The target was a DUF1564 family protein from Leptospira, possibly a single domain of it: MEEKFVQYLIRKKVLRRIDLRVSSDLSLLWDFAVRKTGDPKFLYSHLLQSYRIRKVGGRLSQWEFRKFARNDSRKRICVDFRDYWESACLAYGHGTSVSGFMNALLELEKDRLSRPSALFGLDRVA

The starting binder was a nanobody: QVQLVETGGGLVQPGGSLRLSCTASGFSFSLFYVTWYRQAPGKQRELVAVINSDGDRTNYTDSVRGRFTISRDNTKNMVYLQMNSLKPEDTAVYYCNVYALDSWGQGTQVTVSS

The target's site combined a hydrophobic helical patch (Leu26, Leu28, Leu29, Phe32), a charged helical stretch (Lys110, Asp111) and a mostly looped tail from Arg115 to Ala126. Numbering is sequential along each chain, without an antibody scheme. All structures and outcomes here were computed and may not reflect real binding.

## Round 1

Val50Phe + Asn59Phe altered the binder's CDR2, where Val50 rested on target Leu119 and Asn59 hydrogen-bonded to the target's Gly121 backbone. There was reason to expect weaker binding, and the starting design stood. Both rings reached target Leu122, but the added contact apparently did not repay their bulk or the lost hydrogen bond.

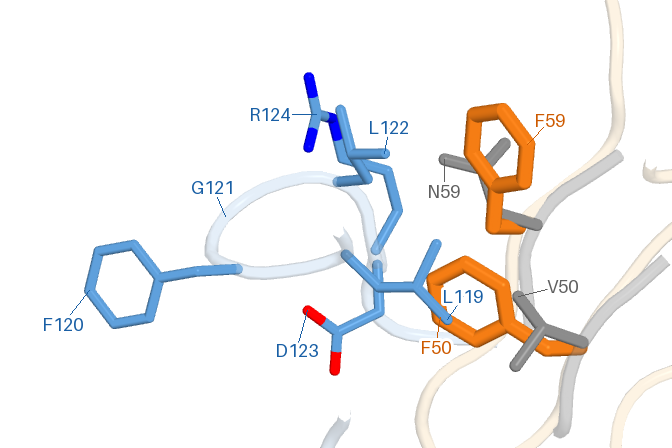
Val50Phe + Asn59Phe beside target Leu119 to Arg124, with old side chains gray, new ones orange and target residues blue. Each close-up shows one of several predicted models, with close polar atoms joined by dashes; the text goes by what most predictions agree on, which may be fewer bonds.

## Round 2

Asp56Phe + Arg57Phe + Leu101Ser replaced two residues grazing the target's tail and a CDR3 leucine lying on target Leu28. With these applied, predicted binding fell sharply. No reliable pose emerged, so the cause could not be assigned.

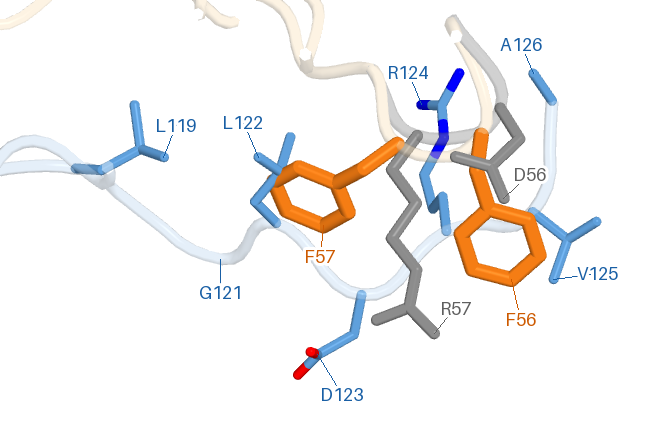
Asp56Phe + Arg57Phe, laid onto the earlier pose, near target Asp123 to Ala126.

## Round 3

In Leu31His + Tyr33Gly + Tyr99Ile, the old residues touched target Leu26, Asp111 and Ser114 to Pro116, and Pro116, respectively. The predicted effect was strongly unfavorable. The model could not place the binder confidently, plausibly because Tyr33's broadly engaged ring was gone.

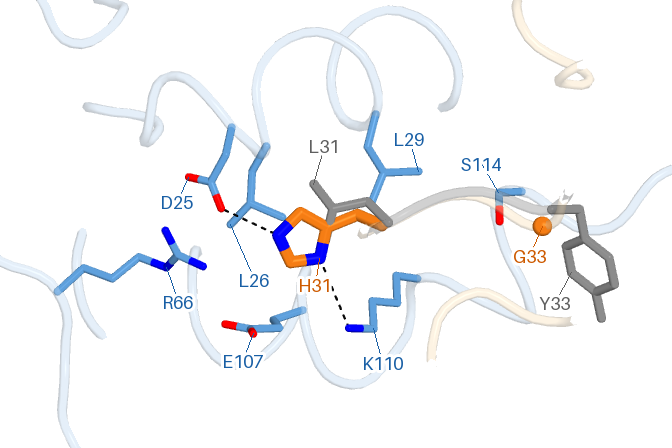
Leu31His + Tyr33Gly with target Leu26, Lys110 and Ser114.

## Round 4

Val50Thr exchanged a methyl for a hydroxyl beside target Leu119. Modelled engagement improved over the starting design, and the change was kept. Thr50 still met Leu119, while binder Asn59 gained a hydrogen bond to the target's Leu122 backbone. A small polar group seemed to suit this edge of the tail.

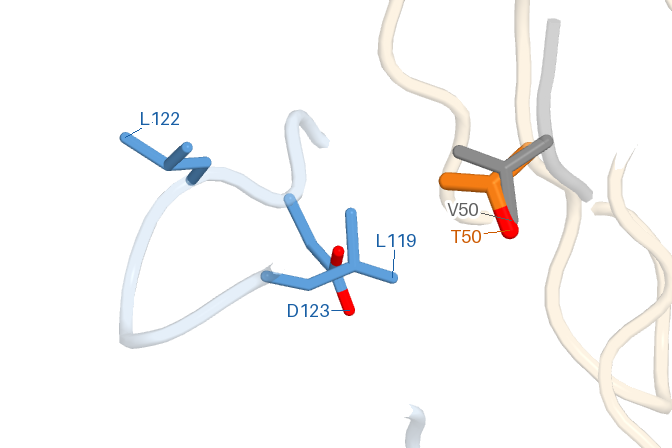
Val50Thr with target Leu119, Leu122 and Asp123.

## Round 5

Leu31Trp + Thr35Met + Ser53Thr came next. Leu31 had contacted target Leu26, Thr35 had brushed Pro116, and Ser53 had touched Lys110 and hydrogen-bonded to Asp111. Stronger binding was expected, and all three were carried forward.

Trp31 spread across target Asp25, Leu26, Leu29, Glu107 and Lys110 and hydrogen-bonded to Asp25. An indole, with its broad face and hydrogen-bond donor, suits such a mixed surface. Met35 settled on target Pro116, and Thr53 added packing to the existing Asp111 bonds, so each change may have contributed.

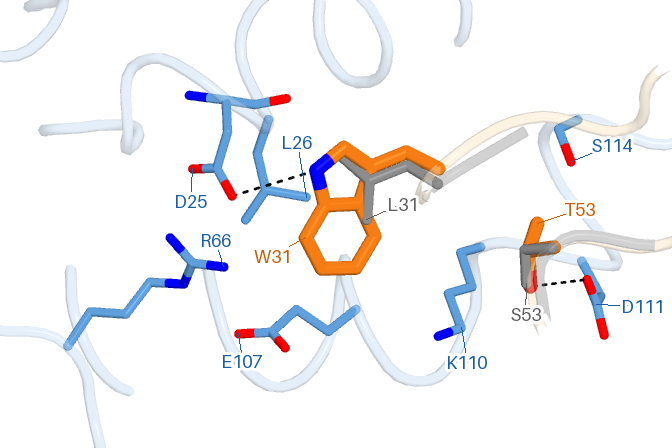
Leu31Trp + Ser53Thr with target Asp25, Leu26, Glu107, Lys110 and Asp111.

## Round 6

Thr53Tyr + Thr58Tyr + Ala100Leu enlarged residues that met target Lys110 and Asp111, the Arg124 backbone, and Phe32, respectively. Predicted binding dropped far below that of the best design so far. No dependable pose remained, and crowding at Asp111 was one possible cause.

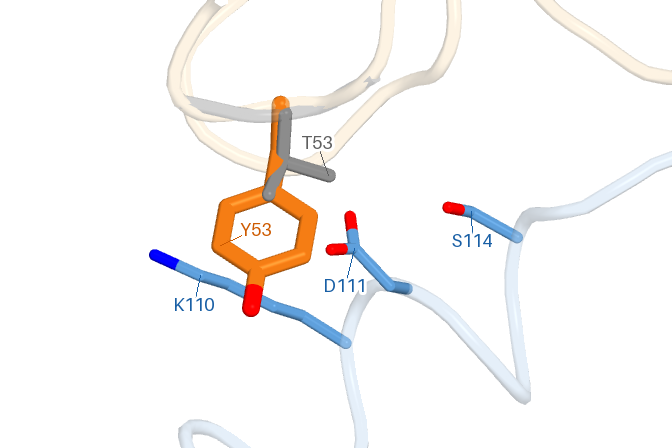
Thr53Tyr, laid onto the earlier pose, with target Lys110, Asp111 and Ser114.

## Round 7

In Ser30Thr + Asn52Gly + Asp56Tyr, Ser30 had skimmed target Lys110, Asn52 had hydrogen-bonded to Asp111, and Asp56 had lain near Asp111 while pairing backbones with Ala126. The computed effect was highly unfavorable. Gly52 scarcely reached the target, Tyr56 made no lasting contact, and binder Asp54 lost its salt bridge to target Lys110. This suggested that CDR2's polar contacts supported one another.

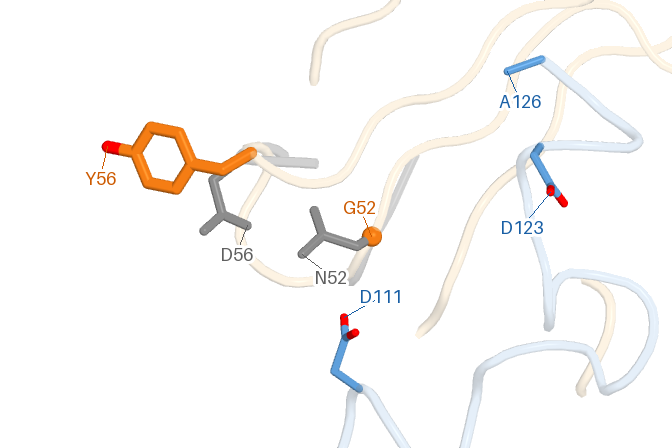
Asn52Gly + Asp56Tyr with target Asp111, Asp123 and Ala126.

## Round 8

Thr50Asn + Arg57Trp changed the residues lying on target Leu119 and along Asp123 to Val125. Modelled engagement was much reduced. Asn50 left Leu119, Trp57 lay against target Val125 and Ala126, and binder residues 56 and 58 lost their backbone bonds to the tail, which had probably slipped out of alignment.

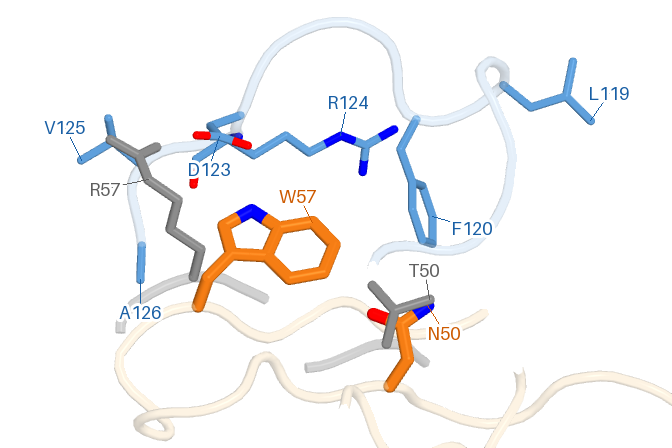
Thr50Asn + Arg57Trp with target Leu119, Phe120 and Asp123 to Ala126.

## Round 9

Thr50Val + Thr53Ser + Ala100Val restored two original residues, at target Leu119 and at Lys110 and Asp111, and enlarged the alanine on target Phe32. Much weaker binding was expected. No convincing pose was found. Because Val50 and Ser53 had been tolerated earlier, suspicion fell on the branched Val100, though it was not tested alone.

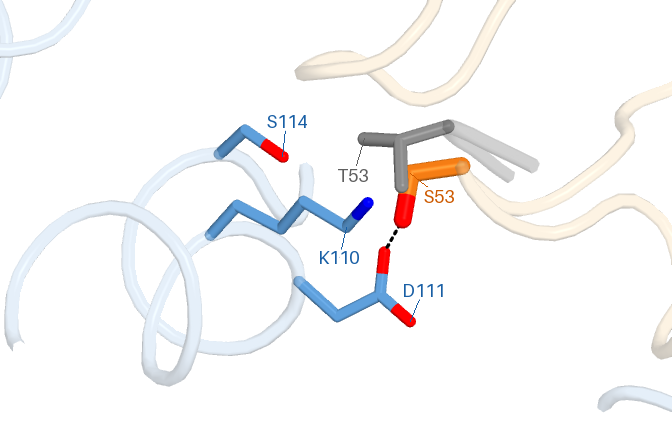
Thr53Ser with target Lys110, Asp111 and Ser114.

## Round 10

Thr58Gln + Tyr99Trp + Ala100Met altered partners of the target's Arg124 backbone, Pro116 and Phe32, respectively. With these applied, predicted binding went down. Trp99 and Met100 kept their partners, and Met100 added a backbone bond to target Arg35. However, Gln58 disengaged and binder Tyr33 lost a hydrogen bond to target Asp123, so losses along the tail may have outweighed the gains.

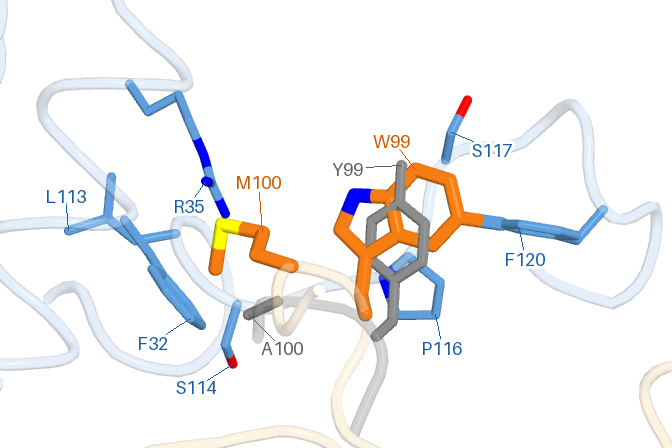
Tyr99Trp + Ala100Met with target Phe32, Arg35 and Pro116.

## Round 11

Phe32Asn + Asn52Lys replaced the binder's ring on target Leu28 and Leu29 and its amide bonded to Asp111. The predicted effect was severely unfavorable. The pose became uncertain. Lysine can pair with aspartate, but it may have been too long here, and asparagine offered the leucines little hydrophobic surface.

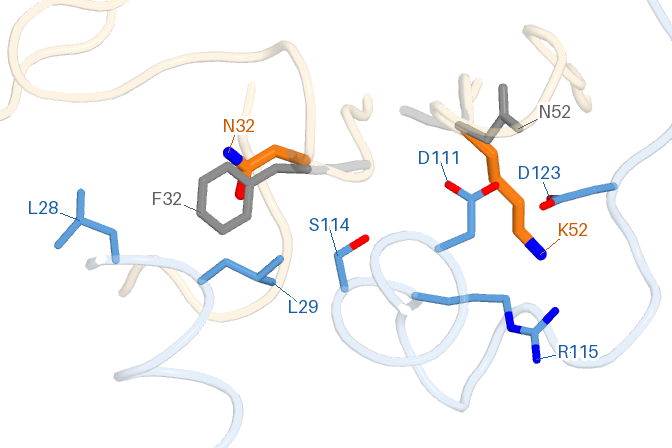
Phe32Asn + Asn52Lys, laid onto the earlier pose, with target Leu28, Leu29 and Asp111.

## Round 12

In Asn59Tyr + Tyr99Pro + Ala100Pro, Asn59 had only grazed the target's tail, while Tyr99 and Ala100 had rested on target Pro116 and Phe32. Modelled engagement surpassed the best design so far, and all three were retained.

The pose shifted. Tyr59 lay against target Leu119, Leu122 and Arg124. Pro99 bridged target Phe32 and Pro116, while Pro100 covered Leu28 and Phe32 and bonded to Arg35 through its backbone. The prolines may have stiffened CDR3 into a compact hydrophobic surface, although their share could not be separated from Tyr59's.

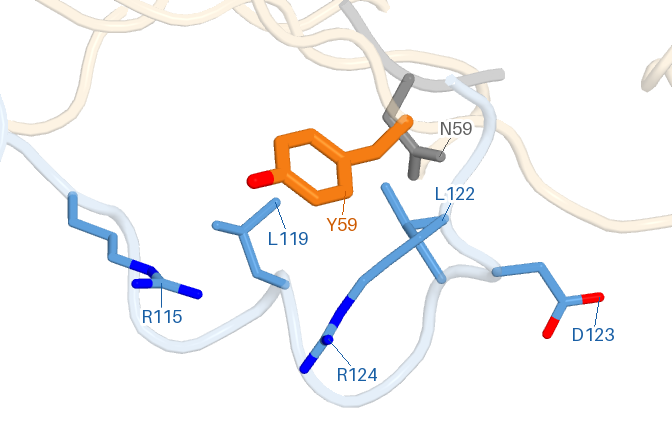
Asn59Tyr with target Leu119, Leu122 and Arg124.

## Round 13

Tyr33Arg + Thr50Asp + Pro99Phe replaced the tyrosine spanning target Asp111 to Leu119, the threonine on Leu119, and the proline between Phe32 and Pro116. There was reason to expect far weaker binding. No trustworthy pose formed, perhaps because charges had entered closely packed positions.

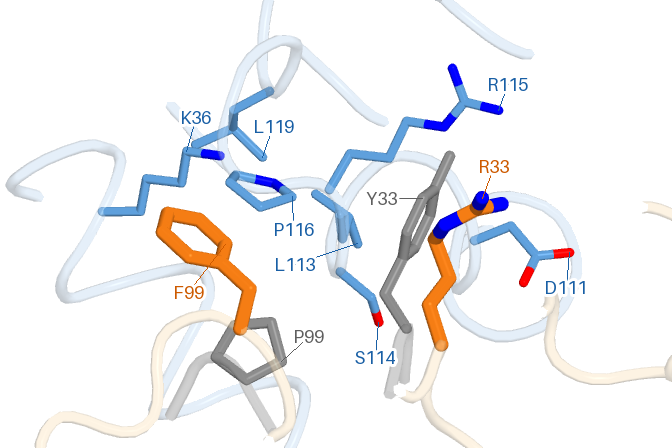
Tyr33Arg + Pro99Phe with target Asp111, Ser114, Pro116 and Leu119.

## Round 14

Ser30Arg + Leu101Asn changed a serine barely reaching target Lys110 and a leucine that no longer made steady contact. Predicted binding rose, and both were kept. Neither new residue gained a partner, though binder Asn52 and Arg57 picked up packing on target Asp111 and Val125. The contacts did not clearly explain the gain.

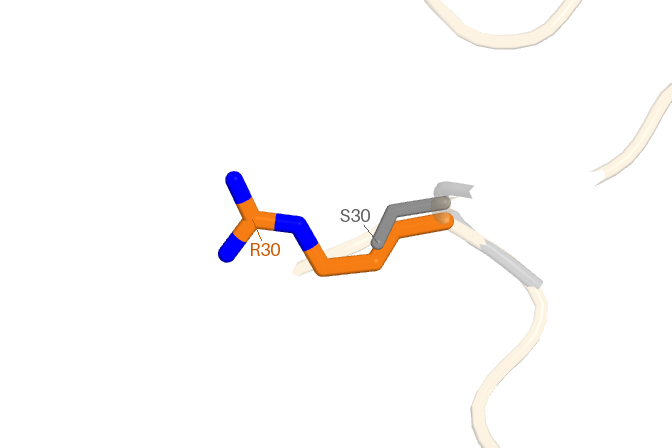
Ser30Arg, with no target residue close enough to draw.

## Round 15

Phe32Ser + Asn52Lys removed the binder's ring from target Leu28, Leu29 and Ser114 and its amide from Asp111. The computed effect was markedly unfavorable. The binder took a different pose, with Ser32 disengaged and Lys52 against target Tyr92. As in round 11, one or both old residues appeared necessary to hold it in place.

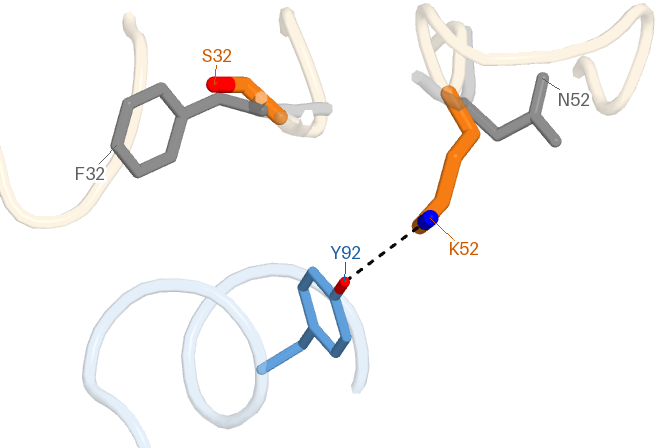
Phe32Ser + Asn52Lys near target Tyr92, with the old binder laid onto the new pose.

## Round 16

Phe29Leu + Thr50Ser shrank a residue with no steady target contact and the threonine on target Leu119. Modelled engagement improved on the best design so far, and both were adopted. Leu29 stayed clear of the target, and Ser50 only brushed Leu119. Binder Tyr33 gained hydrogen bonds to target Arg115 and Asp123, and binder Asp56 paired backbones with Ala126. The smaller serine may have let the tail settle, though an indirect effect of Leu29 remained possible.

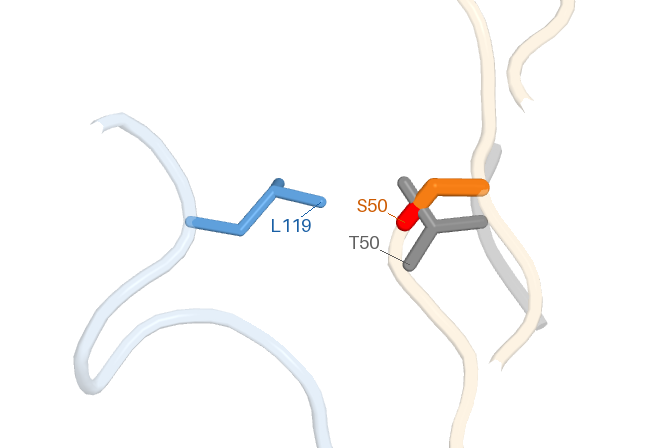
Thr50Ser beside target Leu119.

## Round 17

Arg30Ile + Tyr33Phe changed an arginine skimming target Lys110 and the tyrosine hydrogen-bonded to Arg115 and Asp123. Weaker binding was expected, and neither was kept. Phe33 preserved the packing and the backbone bond to target Ser114 but lost the other two bonds. Since Ile30 remained peripheral, the missing hydroxyl was the likelier cause.

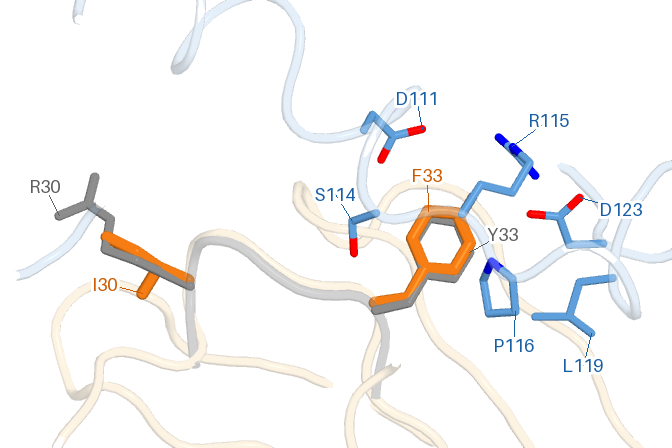
Arg30Ile + Tyr33Phe with target Asp111, Ser114, Arg115 and Asp123.

## What the predictions favored

The best design overall came from round 16, with a confidently modelled interface and far better predicted binding than the start: QVQLVETGGGLVQPGGSLRLSCTASGFSLRWFYVMWYRQAPGKQRELVASINTDGDRTYYTDSVRGRFTISRDNTKNMVYLQMNSLKPEDTAVYYCNVPPNDSWGQGTQVTVSS

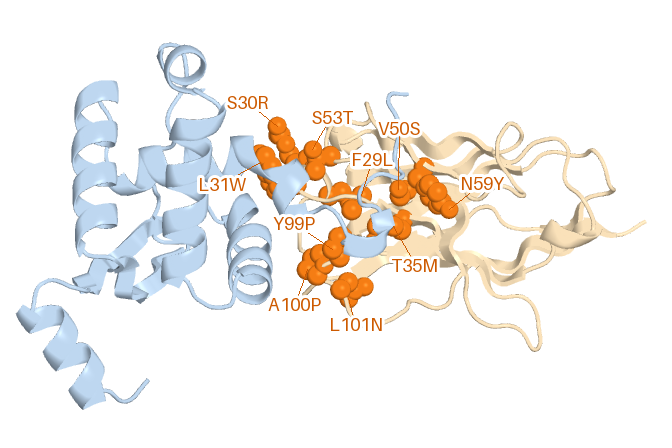
The final complex, with the target pale blue, the binder pale orange and side chains differing from the start as orange spheres.

The predictions favored rings over the target's hydrophobic patch: binder Phe27 and Phe32 on its leucines, Trp31 reaching from there to Asp25, and compact Pro99 and Pro100 around target Phe32. Binder Tyr33 was central, supplying both a packing face and a hydroxyl, while Met35 joined it on target Pro116.

At target Asp111 they favored short hydrogen-bonding side chains, binder Asn52 and Thr53, with Asp54 opposite target Lys110. Along the tail they favored a small hydroxyl residue at binder position 50, Tyr59 against the leucines, Arg57 in a salt bridge with target Asp123, and intact backbone pairing at binder positions 56 and 58.

The changes to avoid, judged mostly from combinations, were aromatics at binder positions 50, 53 and 56 to 58, glycine or lysine at 52, valine or leucine at 100, and any loss of the ring at 32 or the tyrosine at 33.